# Nanobody design against holo-[acyl-carrier-protein] synthase

The target is holo-[acyl-carrier-protein] synthase from Filifactor alocis.

Target sequence: MVKGVGVDIVSIKRMSNLCSKHPRTIDRLFTEKEKYYFKQKNNSIETIASFFAVKESVAKALGTGFVGFSMKDIEIFHDSYGKPYVTLYSNARMALEEKEISYVHISISHERDNAIAFCVME

Starting nanobody (the binder), numbered sequentially along the chain: EVQLQASGGGLVQAGGSLRLSCAASRSIFRALLMGWYRQAPGKQRELVASILSNGIIFYPDSVKGRFAISRDNAENTVYLQMNSLKPEDTAVYYCNTQGRSVRQFWGQGTQVTVSS

In silico complex, binder last:
């Protein structure tokens, strides 16, 4: 049974501006593992925007946004086929447990101007 | 229910080595992420190594070059080789896994004590 859905669209141009003008904000938004992944992708703005969209989508699917937890509490990783998954920490993980969510499904798409992430929780 | 068992801890002199093992009680769970964490008294649990099913390995700077994580998929076991141990590495070490489900499974910890 679906227990939550969330979607978020992120401007790649706006993300590029954020990265160049406020690099310390990136350190606050993303985990060390995520930043390591970005480096493997040559700090692709599309990748960074996609990860931001995933975190927003997950928070929306939980139904609260970022209340009681932060962007770093939602961490994206990929399997060997490139499929995205998330690990939730701290109060974000507790929110999953309270809602008895077993699966967090993520889909990402991007084009030249925007990245979009979609989240289904069941 | 999947249970994880971490083992291989003990008392060792500074500069020494230990090898930790973490075995799952069941093989029906395909891990996409396996990791080692540690927690010293009064401190928060921190990541020391992770390995993904796609082969990506991550170490924080505090252990990089000294610790090595490896994975035996046939035995559903993850290892942590710890070299050049320092007193600040003293902690209870825990392993965890995550598969396609968002649920994380944690092992009981194993104590590592590094004396001067």
């Amino acid at each position: 049974m679906v227990k939550g859905v969330g979607v978020d669209i992120v401007s790649i141009k706006r993300m590029s501006n954020l990265c160049s003008k406020h690099p310390r904000t990136i350190d606050r938004l993303f985990t060390e593992k995520e930043k390591y992944y970005f480096k493997q992708k040559n700090n692709s703005i599309e990748t960074i925007a996609s990860f931001f969209a995933v975190k927003e989508s997950v928070a929306k699917a939980l139904g609260t946004g970022f209340v009681g937890f932060s962007m770093k509490d939602i961490e994206i990783f990929h399997d060997s086929y490139g499929k995205p998954y998330v690990t939730l920490y701290s109060n974000a993980r507790m929110a999953l447990e309270e809602k008895e969510i077993s699966y967090v499904h993520i889909s990402i798409s991007h084009e030249r101007d925007n990245a979009i992430a979609f989240c289904v929780m069941e | 229910e999947v249970q994880l068992q971490a083992s291989g801890g003990g008392l060792v002199q500074a500069g020494g080595s230990l090898r930790l093992s973490c075995a799952a009680s069941r093989s029906i769970f395909r891990a996409l992420l396996m990791g080692w964490y540690r927690q010293a008294p009064g401190k928060q649990r921190e990541l020391v190594a992770s390995i993904l099913s796609n082969g990506i390995i991550f170490y924080p700077d505090s252990v990089k070059g000294r610790f090595a994580i490896s994975r035996d998929n046939a035995e559903n076991t993850v290892y942590l080789q710890m070299n050049s141990l320092k007193p600040e590495d003293t902690a209870v070490y825990y392993c965890n896994t995550q598969g396609r489900s968002v649920r994380q499974f944690w092992g009981q910890g194993t104590q590592v004590t590094v004396s001067s």

Every structure and outcome here is computed, so all statements about binding are predictions rather than measurements.

## Mutant 1

How does Ser101→Leu, in the binder's CDR3, compare with the starting design, our first baseline?

Result: The replacement is predicted to be neutral. Serine hydrogen-bonds to the backbone of target Ser102 and rests against target Tyr103. Leucine cannot make that bond but packs against both residues, apparently an even trade. The baseline stays.

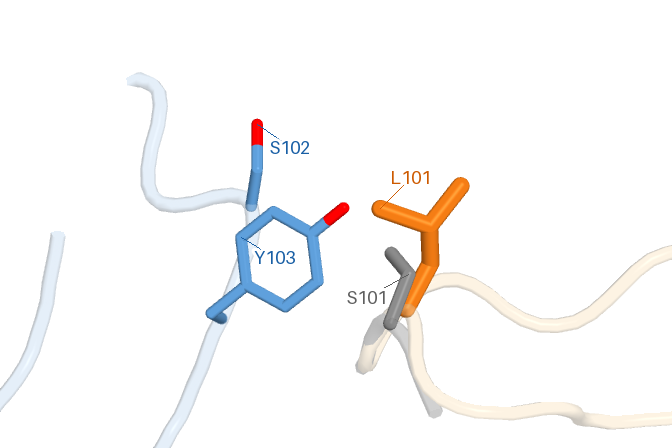
Ser101→Leu beside target Ser102 and Tyr103, with the old side chain gray, the new one orange and target residues blue. In every panel, a dashed line is a polar contact in that particular model; the text counts only contacts that most of the models share.

## Mutant 2

What happens with Ser53→Gly/Ser101→Asn, in CDR2 and CDR3?

Result: This mutant is expected to be a weaker binder. Glycine loses Ser53's light contact with target Asp79 and Ser80, while Asn101 only grazes target Ser102 and Tyr103, without the hydrogen bond. Either replacement could be responsible, and neither is kept.

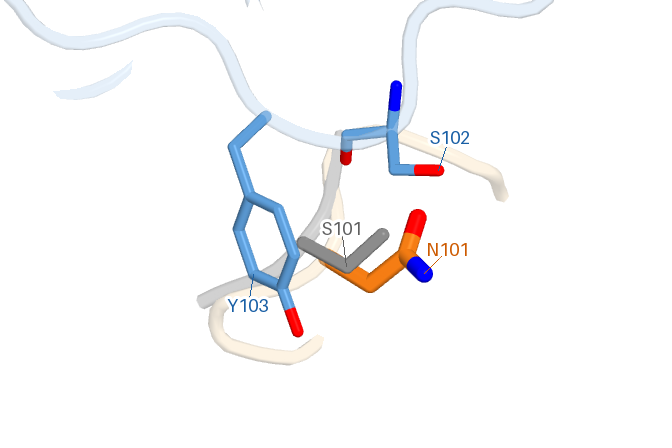
Ser101→Asn with target Ser102 and Tyr103.

## Mutant 3

What does Phe58→Leu do in CDR2?

Result: It is computed to be strongly unfavorable. Phe58 lies against Glu32, Lys33 and Tyr36 on a target helix, and with leucine the complex cannot be placed reliably. The broad, flat ring probably covers this surface in a way that a smaller, branched side chain cannot.

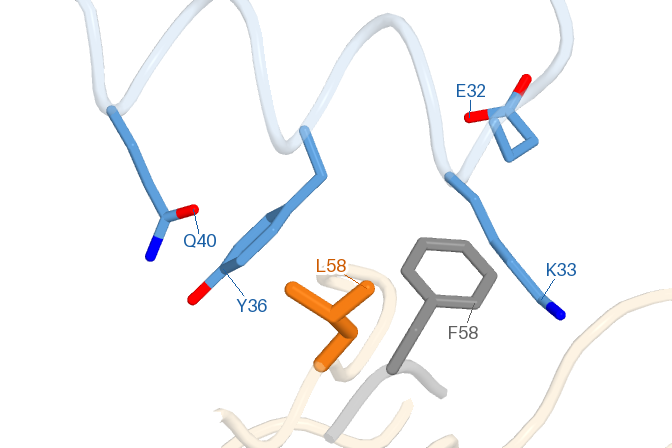
Phe58→Leu with target Glu32, Lys33, Tyr36 and Gln40.

## Mutant 4

How does the binder fare with Leu33→Val/Phe58→Leu, in CDR1 and CDR2?

Result: The pair is predicted to be highly deleterious. Binder Leu33 normally packs against target Phe77, but again no dependable binding pose emerges. Since Phe58→Leu does this alone, we learn little about valine except that it offers no rescue.

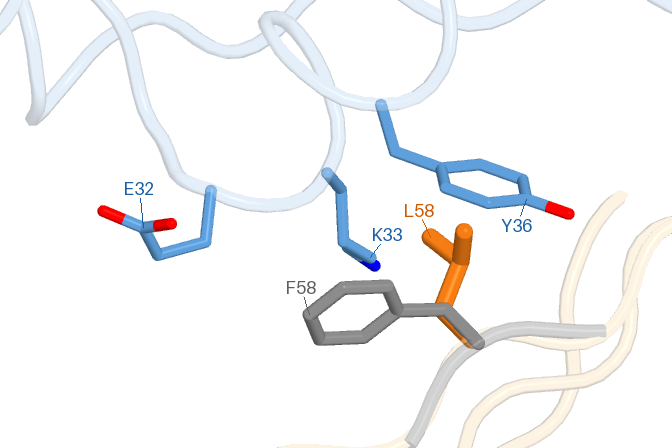
Phe58→Leu, with the mutant laid onto the earlier design's pose, near target Glu32, Lys33 and Tyr36.

## Mutant 5

What is the effect of Phe58→Arg?

Result: A much weaker binder is expected, and its placement is uncertain. Arginine might in principle pair with target Glu32, but it also brings positive charge toward target Lys33 and gives up the aromatic ring. Phe58 stays.

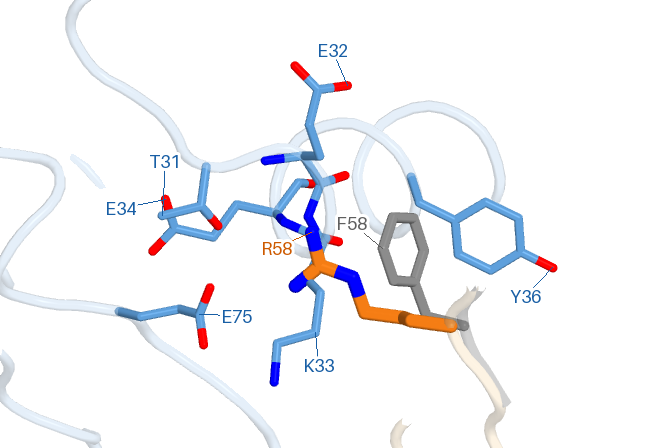
Phe58→Arg, with the mutant laid onto the earlier design's pose, near target Glu32, Lys33, Tyr36 and Glu75.

## Mutant 6

Does Ile56→Val, in CDR2, change the prediction?

Result: It is computed to make no appreciable difference. Isoleucine only brushes target Tyr36, and valine, one carbon smaller, makes no consistent contact. There seems to be little to lose, and the baseline stands.

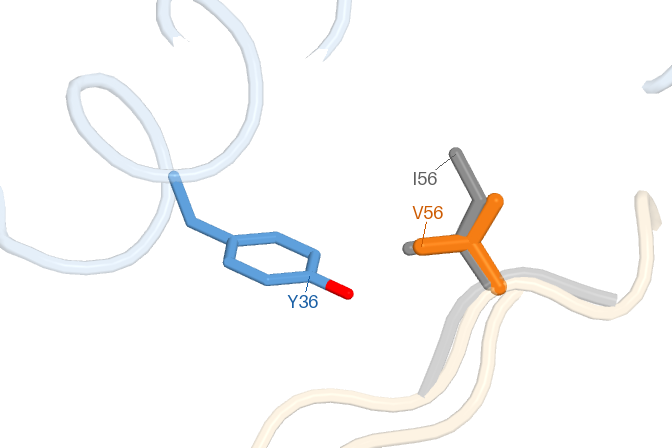
Ile56→Val near target Tyr36.

## Mutant 7

What follows from Asn54→Phe/Phe58→Gly, both in CDR2?

Result: The combination is computed to be unfavorable. Asn54 rests on target Ser80, whereas Phe54 spreads across target His78, Asp79 and Ser80. Gly58, however, hardly reaches target Glu32 and Lys33, and binder Gln104 loses its hydrogen bond to the target Leu88 backbone. Removing the ring at 58 is the likely cost, given the earlier mutants, though this pair does not isolate it.

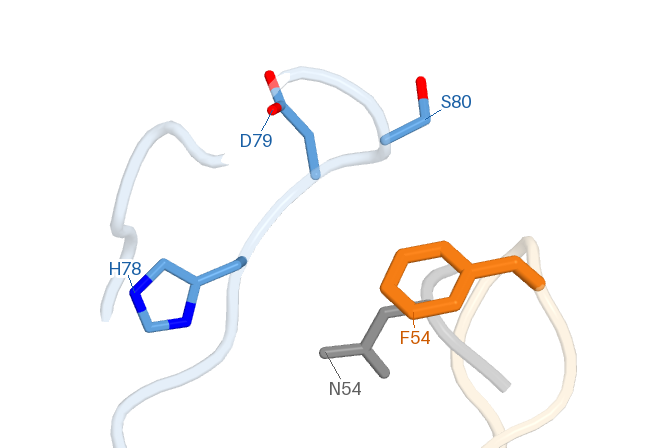
Asn54→Phe, with the old binder laid onto the new pose, beside target His78, Asp79 and Ser80.

## Mutant 8

How does Ser53→Ala/Ser101→Ala compare with the baseline?

Result: This mutant is expected to be a stronger binder and becomes the baseline. Ala53 stays lightly in touch with target Ser80. Ala101 still packs against target Tyr103 but gives up the hydrogen bond to target Ser102. Binder Gln104 gains contact with target Thr87, but it does so in mutants 1 and 2 as well. The contacts therefore do not explain the gain, and neither alanine can be credited alone.

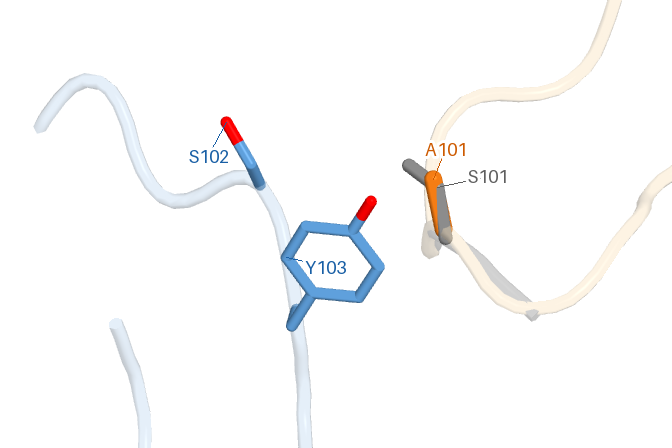
Ser101→Ala with target Ser102 and Tyr103.

## Mutant 9

What does Asn54→Asp do in CDR2?

Result: The prediction is neutral. The similarly shaped side chains both rest against target Ser80, and the added charge has no evident cost in this setting. Binder Gln104 loses its bond to target Leu88, apparently without consequence. Asn54 is retained.

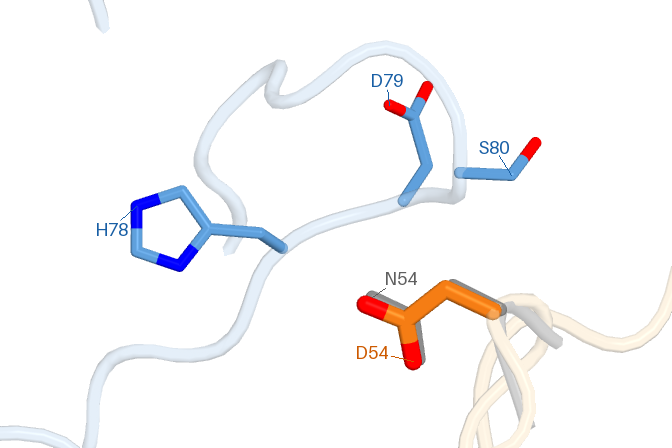
Asn54→Asp with target His78, Asp79 and Ser80.

## Mutant 10

What happens when CDR2 receives Leu52→Asp?

Result: The replacement is predicted to be beneficial and joins the baseline. Aspartate keeps leucine's contact with target Phe77 and adds a hydrogen bond to the backbone of target His78. Next door, binder Ala53 forms a backbone-to-backbone bond with His78 and settles against target Asp79 and Ser80. A short polar side chain appears to help fasten CDR2 to this target strand, outweighing a lost contact between binder Leu47 and target Lys33.

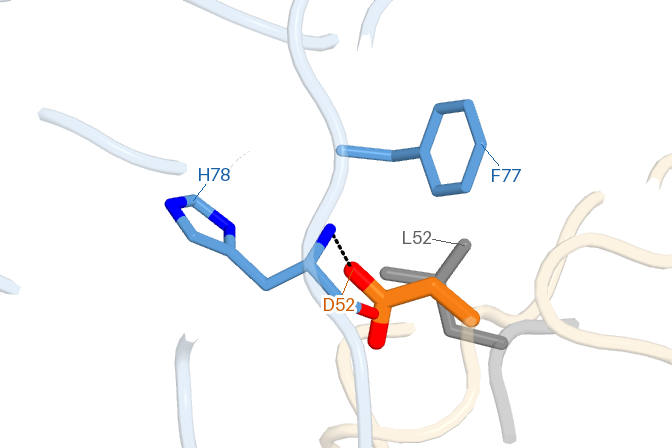
Leu52→Asp with target Phe77 and His78.

## Mutant 11

How does Val102→Tyr, in the binder's CDR3, fare?

Result: It is expected to give a far weaker binder. Valine nestles among target Leu96, Ser102, Tyr103 and Val104. Tyrosine preserves the backbone hydrogen bond with target Ser102, but of those four residues it packs only against Leu96. The site probably suits a compact hydrophobic group and cannot seat a long ring, so valine stays.

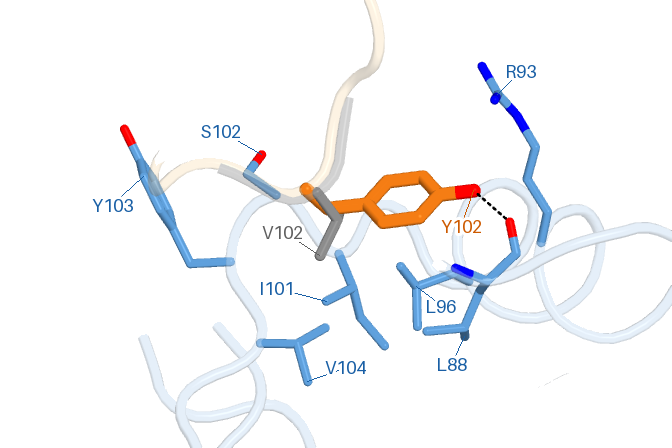
Binder Val102→Tyr with target Leu96, Ser102, Tyr103 and Val104.

## Mutant 12

What is the effect of Gly99→Ile in CDR3?

Result: The computed effect is strongly unfavorable. Gly99 makes only glancing contact with target Phe77, yet the isoleucine mutant has no trustworthy pose. Lost contacts cannot explain this. The loop may need glycine's backbone freedom, or lack room for a branched side chain.

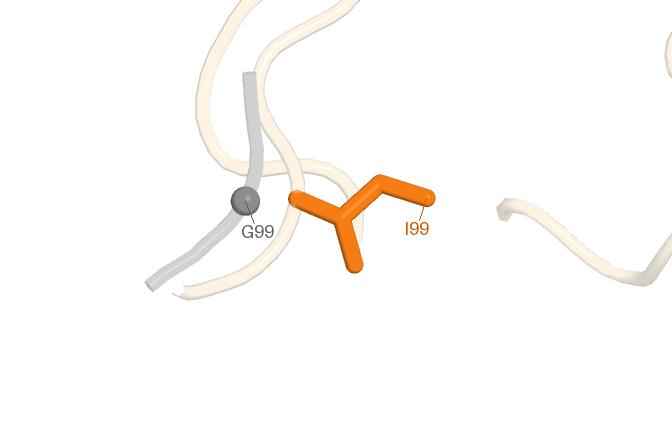
Gly99→Ile, with no target residue close enough to be drawn.

## Mutant 13

What does Ile56→Asn do in CDR2?

Result: This replacement is computed to be favorable, giving a new baseline. Isoleucine by now lies against target Tyr37, and asparagine does too. The changes are nearby: binder Ser50 gains a hydrogen bond to target Lys33, and binder Asp52 packs against target His78. The benefit may thus be indirect, through a better-seated CDR2.

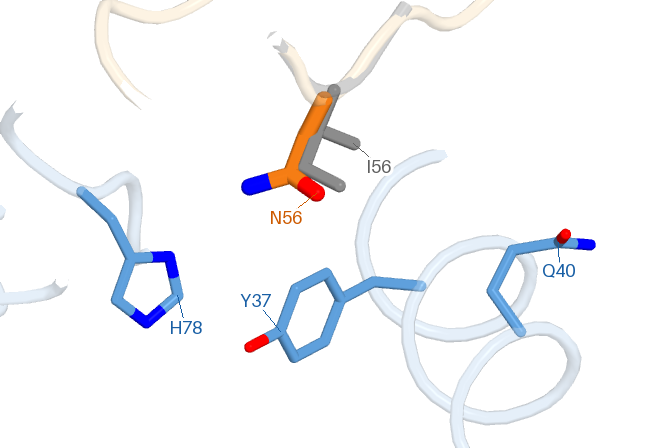
Ile56→Asn with target Tyr37, Gln40 and His78.

## Mutant 14

How does Ser50→Gly, also in CDR2, affect the design?

Result: It is predicted to be deleterious. Glycine has no hydroxyl to accept a hydrogen bond from target Lys33 and makes no lasting target contact, although binder Leu47 returns to that lysine. The lost bond, added backbone flexibility or both may account for the decline. Ser50 stays.

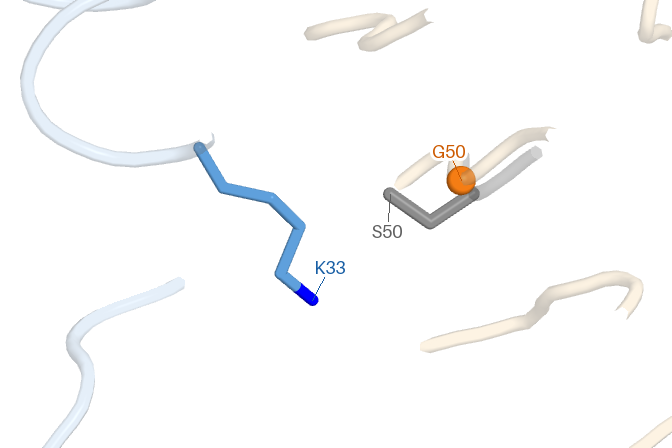
Ser50→Gly beside target Lys33.

## Mutant 15

What follows from Ser50→Arg/Ala101→Gly?

Result: Expect a weaker binder from this pair. Arg50 forms a salt bridge with target Glu75, but it replaces serine's hydrogen bond to target Lys33 with a close approach of two positive charges. Gly101 loses alanine's packing against target Tyr103, merely skimming that residue and Ser102. Both are plausible costs, and their shares cannot be separated.

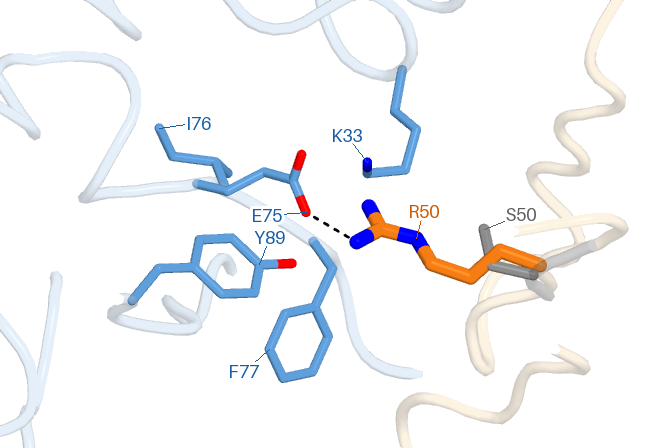
Ser50→Arg with target Lys33, Glu75 and Phe77.

## Mutant 16

What happens with Ile57→Pro in CDR2?

Result: Proline is computed to be unfavorable here. Both residues only graze target Tyr36, but the neighbors change. Binder Ser50 loses its bond to target Lys33, and binder Asp52 loses both its contact with target Phe77 and its bond to the His78 backbone. Proline's rigid ring and missing backbone NH probably distort CDR2.

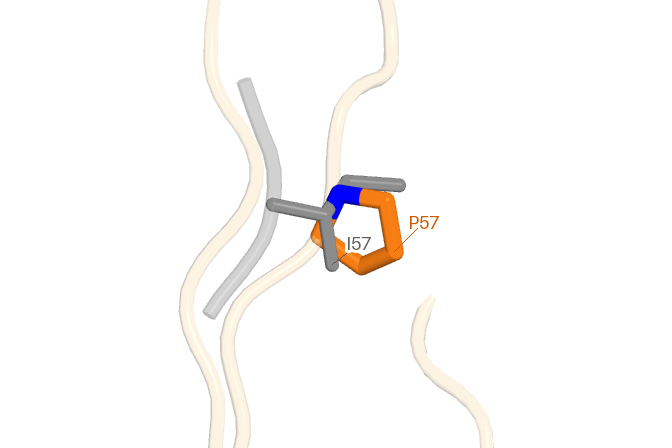
Ile57→Pro, with no target residue near enough to be shown.

## Mutant 17

Does Ala101→Gln, in CDR3, alter the outcome?

Result: The replacement is predicted to be neutral, so alanine remains. Glutamine keeps the packing against target Tyr103 and adds a hydrogen bond to it. That bond may only repay the cost of ordering a flexible side chain and displacing water.

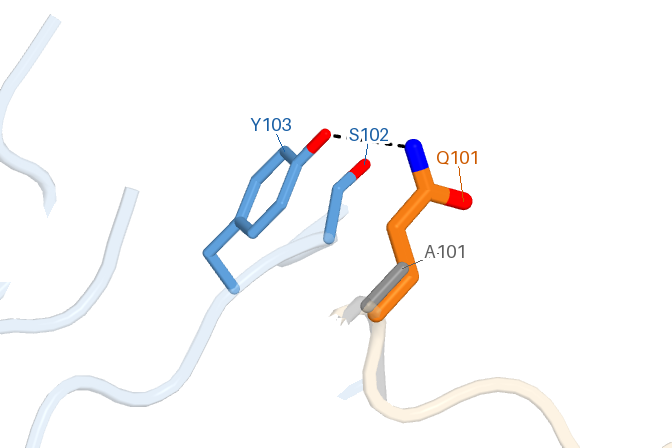
Ala101→Gln with target Ser102 and Tyr103.

## Mutant 18

How does Ile57→Val compare with the baseline?

Result: Predicted binding is essentially unchanged, and isoleucine stays. Valine makes the same slight contact with target Tyr36 and, being similarly branched, probably preserves the backbone shape. The bond between binder Ser50 and target Lys33 disappears, which suggests that it is not indispensable.

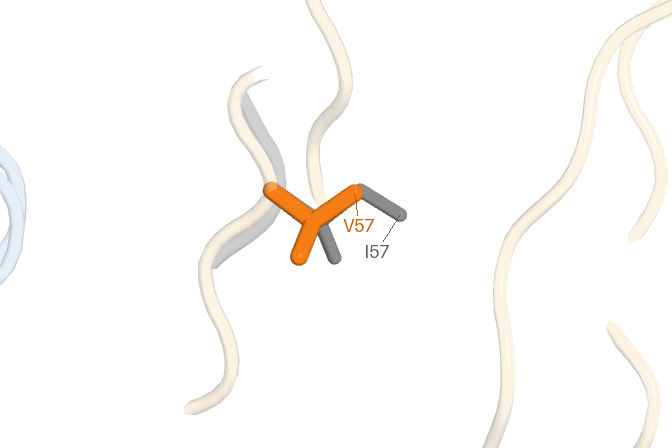
Ile57→Val, with no target residue within drawing range.

## Mutant 19

What is the effect of Asn54→Asp/Asn56→Ser in CDR2?

Result: The mutant is expected to be a weaker binder. In this baseline, Asn54 packs against target His78 and hydrogen-bonds to the backbone of target Asp79 and Ser80. Asp54 scarcely meets them, and Ser56 loses contact with target Tyr37. Binder Asp52 trades its Phe77 contact and His78 backbone bond for a salt bridge with target Lys33. Asn54→Asp is neutral in mutant 9, but there it has no such bonds to lose, so either replacement could be responsible here.

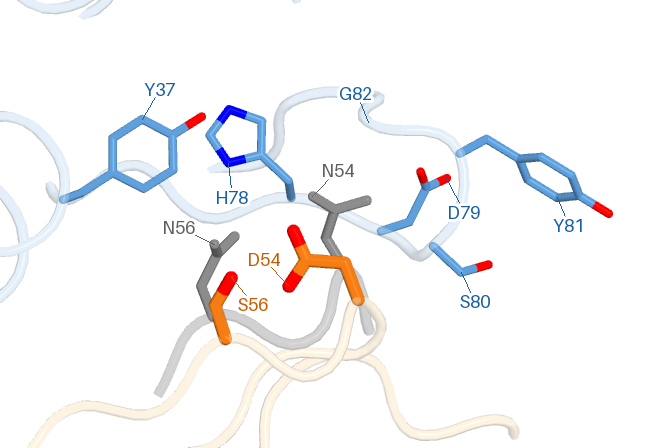
Asn54→Asp/Asn56→Ser with target Tyr37, His78, Asp79 and Ser80.

## The final design

The best design is mutant 13, which carries Leu52→Asp/Ser53→Ala/Ile56→Asn/Ser101→Ala. It is expected to be a much stronger binder than the starting nanobody, and its interface is modelled with confidence.

Final sequence: EVQLQASGGGLVQAGGSLRLSCAASRSIFRALLMGWYRQAPGKQRELVASIDANGNIFYPDSVKGRFAISRDNAENTVYLQMNSLKPEDTAVYYCNTQGRAVRQFWGQGTQVTVSS

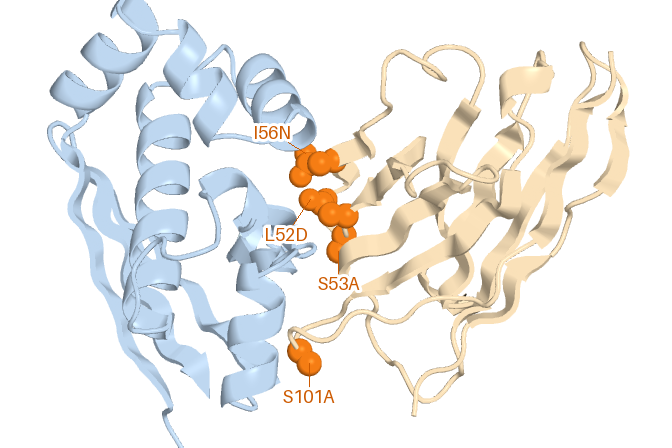
The whole final complex, with the target pale blue, the binder pale orange and side chains that differ from the start as orange spheres.

## What the predictions favor

Against the target helix bearing Glu32, Lys33 and Tyr36, the predictions favor an aromatic ring at binder position 58; every mutant lacking Phe58 fares worse. Nearby, they prefer serine at 50, facing target Lys33, and asparagine at 56, against target Tyr37.

Along target Phe77 to Ser80, they favor short side chains and hydrogen bonds to the target backbone, supplied by binder Asp52, Ala53 and Asn54. Binder Leu32 and Leu33 add hydrophobic cover over Phe77, while binder Gln98 bonds to target Val86 and Thr87 and binder Arg100 rests on target Tyr85. None of those four is tested alone.

In CDR3, compact, hydrophobic Val102 suits the site between target Leu96 and Val104, and glycine is preferred at 99. Position 101 is more forgiving: leucine matches serine and glutamine matches alanine, all four packing against target Tyr103.

The predictions argue against bulk at binder positions 99 and 102, proline at 57, glycine at 50 and, more tentatively, positive charge beside target Lys33. They also show that a new hydrogen bond or salt bridge need not help, particularly when existing contacts are given up in the same mutant.